# Substitutions in an antibody Fv against an archaeal DNA-binding protein

The starting design was an antibody Fv set against two helical stretches and nearby loops of a DNA-binding protein from Euryarchaeota.

Target: MKREVIIDTNGLMIPGQFGIDIFMELKRLGFDSYVVPRASVRELEKISTQGRGRDSTAAKIALSLLDRCTIVEKEGFADDVIMELATSKEDTVLTSDVELKKRLCSKGVSIVQLRERTHLSL

Starting design: VH: QVQLVQSGAEVKKPGESVKVSCKASGYTFKIYLIHWVRQAPGQGLEWMGWIFIHSDLEQYNEKFKGRVTITADKSTSTAYMELSSLRSEDTAVYYCARIQFFFDYWGQGTTVTVSS VL: DIQMTQSPSSLSASVGDRVTITCKASQNIGDYLAWYQQKPGKAPKLLISSADSLQSGVPSRFSGSGSGTDFTLTISSLQPEDFATYFCQQDGDETLTFGQGTKVEIK

Predicted complex (target, then binder):
């Protein structure tokens, strides 16, 4: 069984913001399949063109890393798609969004998050 | 510790090209983004461009577009900067640097002297 | 391109003096400004990021302020090791632009 992690918009911005190889970190945590909603890709595209310089750069870097990911073509807003994809304790999401974390935790979904600006952890 | 080690000093004539290397090392992570910055004698710092090594994504200062090429070799964690059609005003120390939101790491610098 | 103008280009000061260096951006850059220190023959060193965030290991006598277009680096009580050149740097657009530098010398 593949160990899958769903990565939100902010999760993909971590390499450009903090210089952290999130795929190496996720592999260390036991994940070998990286899933991104199409809505999160659209958010990254918006940030890459409309964001401030260093945020725009982080989004461009994130978009360049999508070849490491599987894109899910489900329609809807990014948070809603993530909530549909992650339904139980066997599902895992990488996010730093406080409101999304609350919604996911209420379903028992596992959360990976950035700690101390240096690494990812469950 | 992250270290950025640059190639040695170069002496060039006008019209020639120079290629400077920047090898990254460290046990805990790979370098994702490398900037190139130069400093002419007694002058300030001038950003030339950056490369994101994993994806070969790059951006240049428009001043140098057409003369500068930034490349990378992922297998050796090495970035390269090549500056063509050299002029005397290109005499400078060339730095590679990893500059991000909350930290910086700089190479030792490579002196390039362009003289006729 | 966003231009960064520092003032003054140089200054002379004594140990214990309060030093103020300013940096003006040609466009609004929010708080996307950093301050660097550079000593002769050495690479620059980051002191302050995001206009006012002091880097780990940097003495508390250094402080930064400002947003938008006008920024200030302050050294509250100059120490012997603080005689150096200081640069501001913006990343409020897709480019990085440095100020021309301010050399702080012993009076």
């Amino acid at each position: 069984m593949k160990r899958e992690v769903i990565i939100d918009t902010n999760g993909l911005m971590i390499p450009g913001q903090f210089g952290i190889d999130i795929f190496m970190e996720l592999k260390r945590l036991g994940f070998d399949s990286y899933v991104v909603p199409r809505a999160s890709v659209r958010e990254l595209e918006k940030i890459s063109t409309q964001g401030r310089g260093r945020d725009s750069t982080a989004a461009k870097i994130a978009l360049s890393l999508l070849d490491r990911c599987t894109i899910v073509e489900k329609e809807g807003f990014a948070d809603d798609v993530i909530m549909e994809l992650a339904t139980s304790k066997e599902d895992t999401v990488l996010t730093s969004d406080v409101e999304l974390k609350k919604r996911l935790c209420s379903k028992g979904v596992s959360i990976v998050q950035l700690r101390e600006r240096t690494h990812l952890s469950l | 510790q992250v270290q950025l080690v640059q190639s040695g000093a170069e002496v060039k004539k006008p019209g020639e090209s120079v290629k400077v290397s920047c090898k990254a090392s460290g046990y805990t992570f790979k370098i994702y983004l490398i900037h190139w910055v130069r400093q002419a004698p007694g002058q300030g710092l001038e950003w030339m461009g950056w490369i994101f090594i994993h994806s070969d994504l790059e951006q240049y200062n428009e001043k140098f577009k057409g003369r500068v090429t930034i490349t990378a070799d992922k297998s050796t964690s090495t970035a390269y900067m090549e500056l063509s059609s050299l002029r005397s005003e290109d005499t400078a120390v060339y730095y590679c640097a990893r500059i991000q939101f909350f930290f910086d790491y700089w190479g030792q610098g490579t002196t390039v002297t362009v003289s006729s | 391109d966003i231009q960064m103008t520092q003032s003054p280009s140089s200054l002379s000061a004594s140990v214990g003096d309060r030093v103020t260096i300013t940096c003006k951006a040609s466009q609004n850059i929010g708080d996307y400004l950093a301050w660097y220190q550079q000593k002769p023959g050495k690479a620059p060193k980051l002191l302050i990021s995001s206009a006012d965030s002091l880097q780990s290991g940097v003495p508390s006598r250094f402080s930064g302020s400002g947003s938008g277009t006008d920024f200030t680096l302050t050294i509250s009580s100059l120490q012997p090791e603080d005689f150096a050149t200081y640069f501001c740097q913006q990343d409020g657009d897709e480019t990085l632009t440095f100020g021309q530098g301010t050399k702080v010398e012993i009076k």

Heavy chain (HC) and light chain (LC) residues are numbered sequentially along each chain. HC L33, W50, F52 and L57 covered the target helix running from T57 to L65. HC F101, F102 and F103 lay around target Q17 and F18, while the LC faced target R52 through D55. All structures and changes in binding described here were computed, not measured.

## HC F52N and HC F103I

The first candidate, HC F52N with HC F103I, was predicted to destabilize the complex greatly. HC F52 had packed against target I61 and L65, and HC F103 against target F18. No reliable pose emerged, so the loss of aromatic packing is only a plausible explanation.

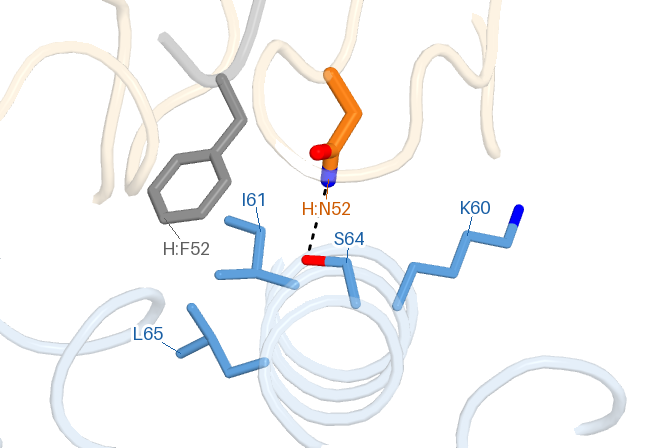
HC F52N near target K60, I61, S64 and L65, with the old side chain gray, the new one orange and target residues blue. In every panel, a dashed line is a polar contact in that particular model; the text counts only contacts that most of the models share.

## HC S55G and LC Y32I

Pairing HC S55G with LC Y32I also brought a large predicted destabilization. Both removed a hydroxyl: HC S55 had hydrogen-bonded to target S64, and LC Y32 to target D55 while lying against R52 and R54. The model could not place this candidate with confidence, and it was dropped.

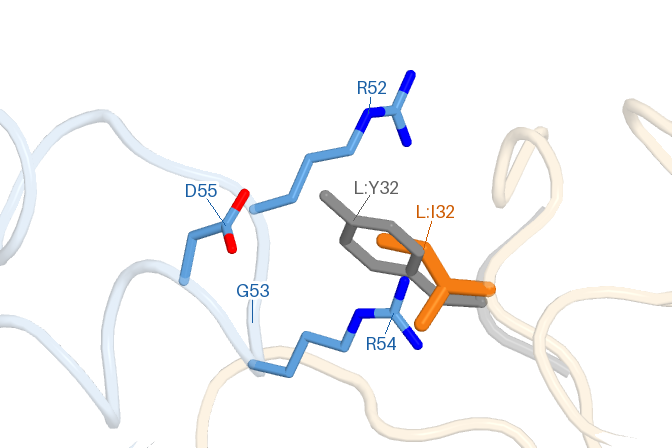
LC Y32I, overlaid on the starting pose, beside target R52, G53, R54 and D55.

## HC F52H and HC F103Y

HC F52H and HC F103Y were predicted to destabilize the complex severely. Both kept a ring but added polarity, which may suit the hydrophobic target residues I61, L65 and F18 poorly. The pose was again uncertain, and the starting design remained the best so far.

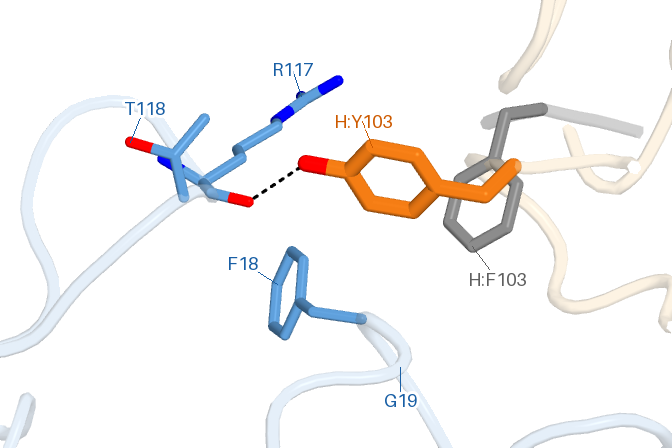
HC F103Y near target F18, G19, R117 and T118.

## HC I31M, HC Y32F, LC Y32E and LC G92A

Together, HC I31M, HC Y32F, LC Y32E and LC G92A were predicted to stabilize the complex, and all four were carried forward. HC I31 had made no lasting contact, whereas the longer methionine reached target P15, D21 and L65 and formed a backbone hydrogen bond with G19. LC E32 traded the tyrosine's contacts for salt bridges to target R52 and R54.

HC F32 stayed off the target, and LC A92 kept the backbone bond to target G53. Added packing and charge pairing probably outweighed the loss of contacts from HC R98 and F103, though no single substitution can be credited.

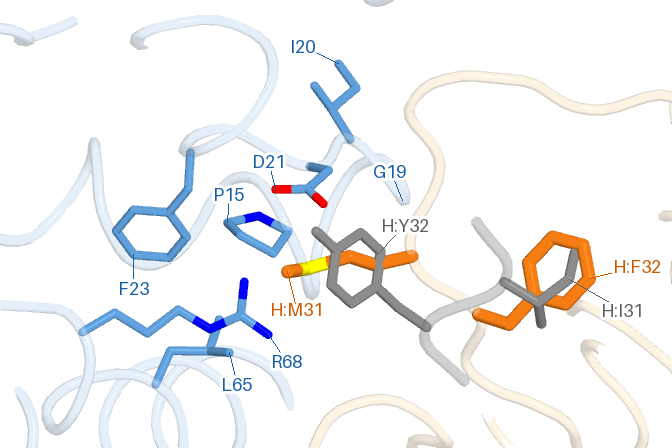
HC I31M and HC Y32F with target P15, G19, I20, D21, F23, L65 and R68.

## HC F101R and LC D93E

A candidate carrying HC F101R and LC D93E was predicted to destabilize the complex and was set aside. HC F101 had packed on target Q17 and R54. The arginine paired with target D55 but brought positive charge close to R54, a likely penalty. LC residue 93 only grazed the target in either form.

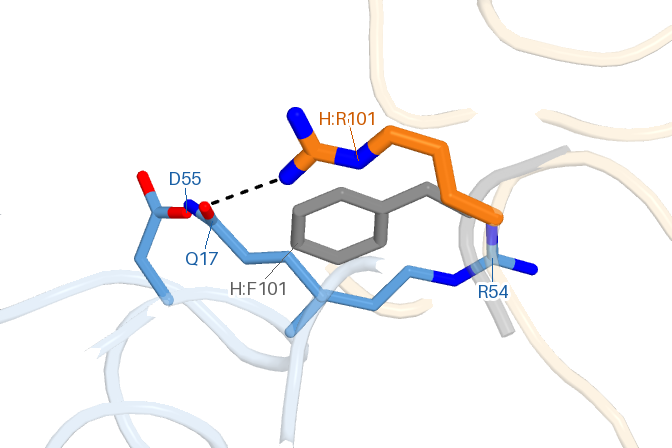
HC F101R beside target Q17, R54 and D55.

## HC K30R, HC F101Q and LC D93V

Predicted stability was essentially unchanged by HC K30R, HC F101Q and LC D93V, and none was kept. HC residue 30 and LC residue 93 remained peripheral. HC Q101 gave up most of the packing on target Q17 and R54, suggesting that arginine's charge had mattered more than the missing ring.

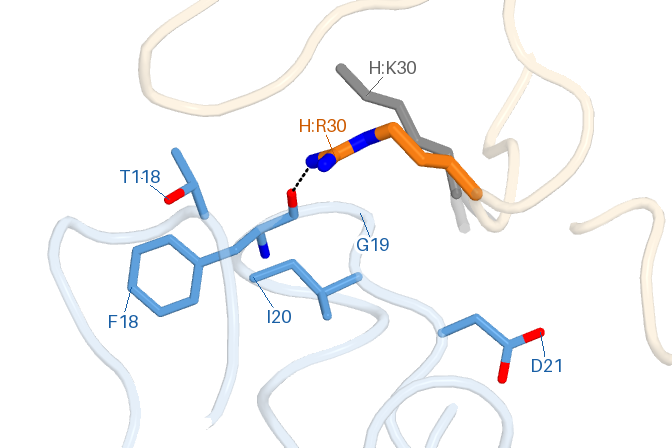
HC K30R near target F18, G19, I20, D21 and T118.

## HC H54E and HC L57I

With HC H54E and HC L57I, the complex was predicted to be stabilized, making this the best design so far. HC H54 had only brushed target R68, but glutamate packed against it and formed a salt bridge, a plausible source of the gain. At HC position 57, packing shifted from target K60 and I61 to I61 and S64. A salt bridge from LC D31 to target R54 was lost.

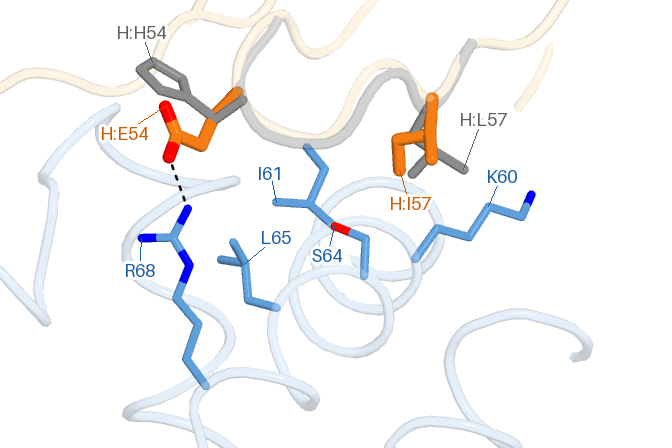
HC L57I and HC H54E along target K60, I61, S64, L65 and R68.

## LC N28D and LC E94N

LC N28D with LC E94N neither stabilized nor destabilized the predicted complex, so the best design so far stood. LC D28 preserved a backbone-mediated hydrogen bond to target R52. LC N94 lost the glutamate's salt bridge to target K60, and LC E32 lost its bridge to target R54. HC F103 regained packing on target F18, which may have compensated.

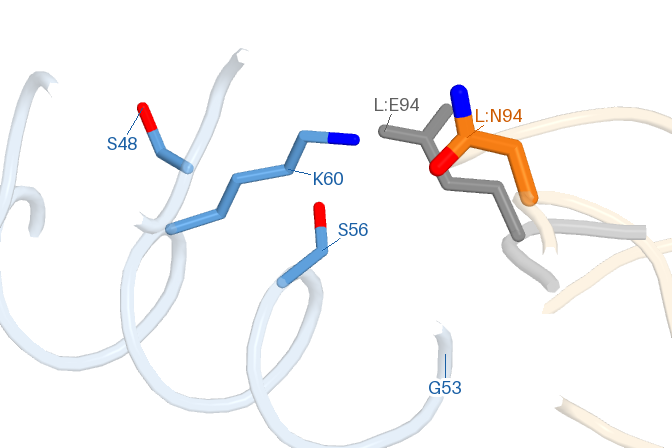
LC E94N near target S48, G53, S56 and K60.

## HC K30P, HC S55T and LC G30D

The combination of HC K30P, HC S55T and LC G30D was predicted to stabilize the complex and became the best design so far. HC T55 retained the hydrogen bond to target S64 and, with its extra methyl group, packed on S64 and L65. LC D30 turned a glancing contact with target R52 into a salt bridge.

HC P30 hardly met the target, but neighbouring HC T28 and F29 gained packing on target T118, and HC F29 also on target G19. Proline may have helped by stiffening this loop, although it was not tested alone.

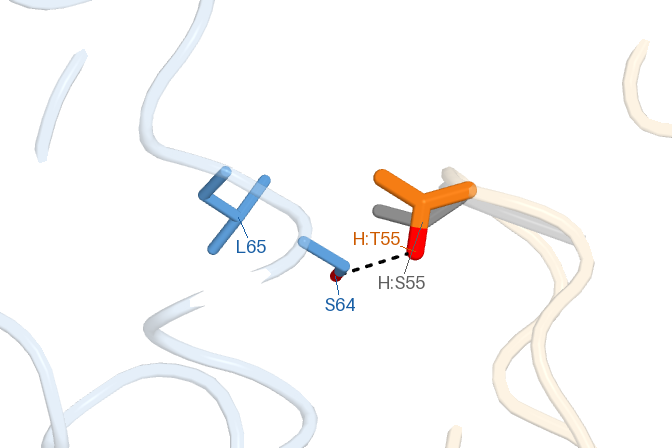
HC S55T beside target S64 and L65.

## HC F52Y, HC R98T and LC I29M

Predicted destabilization followed HC F52Y, HC R98T and LC I29M, which were discarded. HC Y52 still packed on target I61 but no longer on L65, perhaps because its hydroxyl fitted this nonpolar patch poorly. The other two positions had little contact to lose. HC T28 and F29 also lost packing on the target.

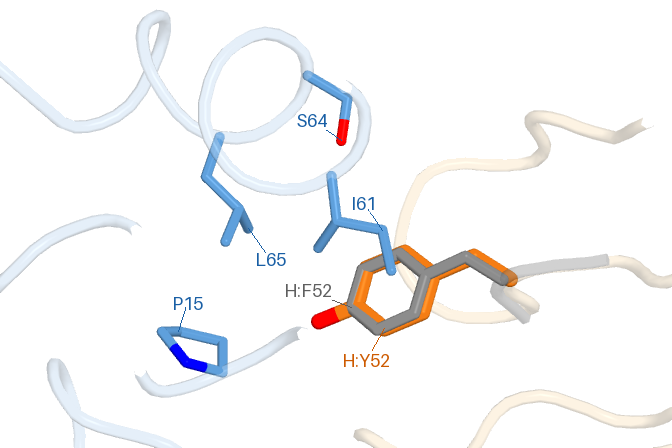
HC F52Y with target P15, I61, S64 and L65.

## HC E54Y, HC F101R, HC F102G and LC E32Y

HC E54Y, HC F101R, HC F102G and LC E32Y were collectively predicted to destabilize the complex and were not retained. Both tyrosines made packing contacts and hydrogen bonds, but at the expense of salt bridges to target R68 and R54. HC R101 again placed like charge near target R54, and HC G102 abandoned the packing on target F18 and R117. Any of these could have contributed.

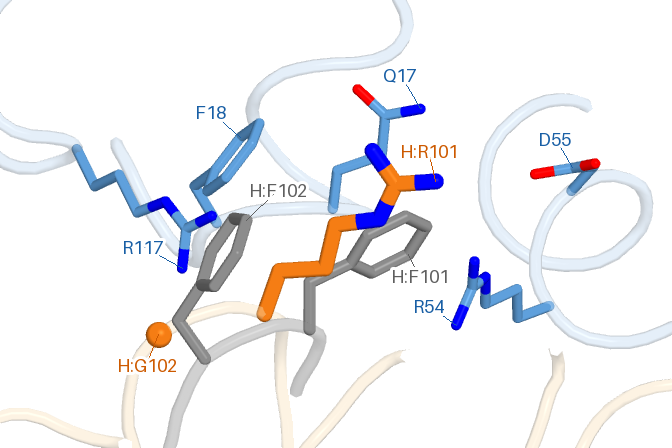
HC F101R and HC F102G near target Q17, F18, R54, D55 and R117.

## HC P30G and HC F102G

Introducing HC P30G and HC F102G was predicted to destabilize the complex, leaving the best design so far in place. Glycine again left HC position 102 without contact with target F18 or R117, although HC F101 now reached the latter. HC T28 and F29 lost packing too. That might reflect a looser loop, but the same contacts had vanished in candidates that kept the proline.

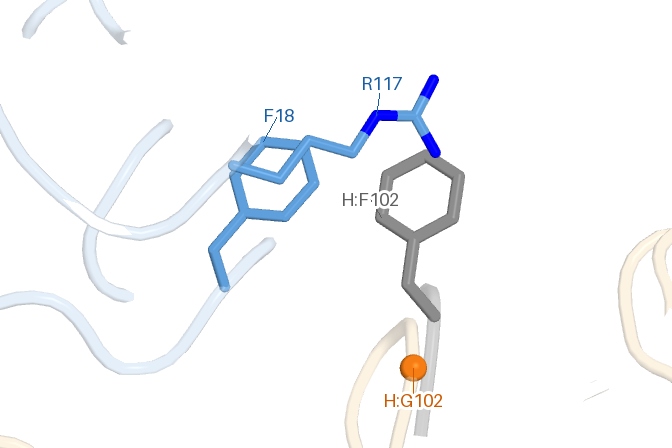
HC F102G beside target F18 and R117.

## HC M31V, LC S50G and LC D93N

A large destabilization was predicted for HC M31V, LC S50G and LC D93N, so none was adopted. HC M31 had spanned target P15, G19, I20 and D21, whereas the shorter valine reached only D21 and lost the backbone bond to G19. LC G50 could not replace serine's hydrogen bond to target R54. With LC N93 still peripheral, those two losses were the likelier causes.

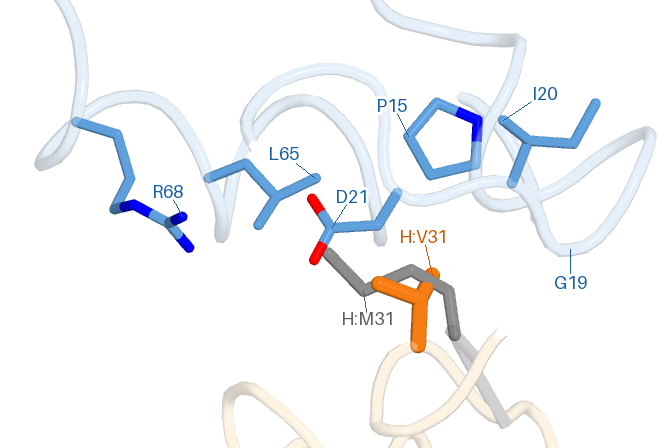
HC M31V with target P15, G19, I20, D21, L65 and R68.

## LC N28R and LC E32Q

LC N28R and LC E32Q left predicted stability about where it was, and neither was kept. LC R28 lost the hydrogen bond to target R52, while LC Q32 gave up packing on R52 and the salt bridge to R54. The contacts do not explain why this cost so little.

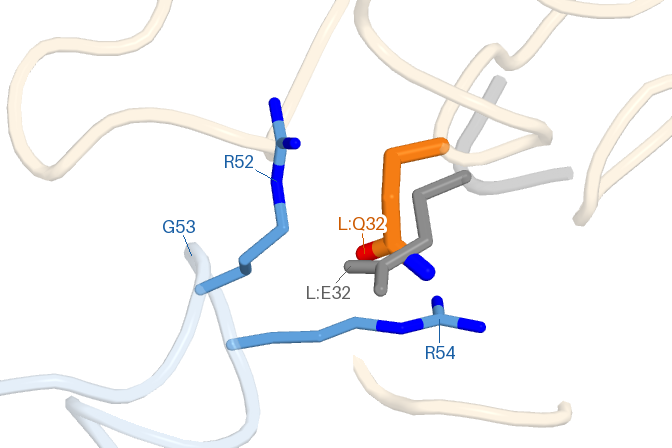
LC E32Q near target R52, G53 and R54.

## The resulting design

The best design overall carried HC K30P, I31M, Y32F, H54E, S55T and L57I, with LC G30D, Y32E and G92A. It had a confidently modelled interface and was predicted to form a far more stable complex than the starting design.

Final design: VH: QVQLVQSGAEVKKPGESVKVSCKASGYTFPMFLIHWVRQAPGQGLEWMGWIFIETDIEQYNEKFKGRVTITADKSTSTAYMELSSLRSEDTAVYYCARIQFFFDYWGQGTTVTVSS VL: DIQMTQSPSSLSASVGDRVTITCKASQNIDDELAWYQQKPGKAPKLLISSADSLQSGVPSRFSGSGSGTDFTLTISSLQPEDFATYFCQQDADETLTFGQGTKVEIK

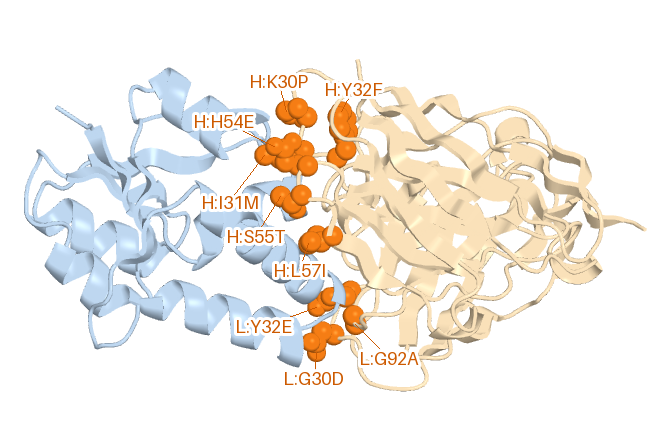
The whole final complex, with the target pale blue, the binder pale orange and side chains that differ from the start as orange spheres.

## What the predictions favor against this target

Because substitutions came in groups, preferences at single positions are inferences. The predictions favored nonpolar packing at three sites: phenylalanine at HC 52 against target I61 and L65, a long methionine at HC 31 across target P15 and G19 to D21, and phenylalanine at HC 102 against target F18 and R117. At HC 55, threonine offered both packing and a hydrogen bond to target S64.

Around the target's arginines, they favored acidic side chains: HC E54 for R68, LC D30 for R52 and LC E32 for R54, supported by a hydrogen bond from LC S50. Not every salt bridge was essential, since neutral amides at LC 32 or 94 were tolerated.

The predictions argued against polar replacements at HC 52, short branched side chains at HC 31, and arginine at HC 101 beside target R54. Glycine in place of a contacting side chain at HC 55, HC 102 or LC 50 accompanied weaker predicted binding every time.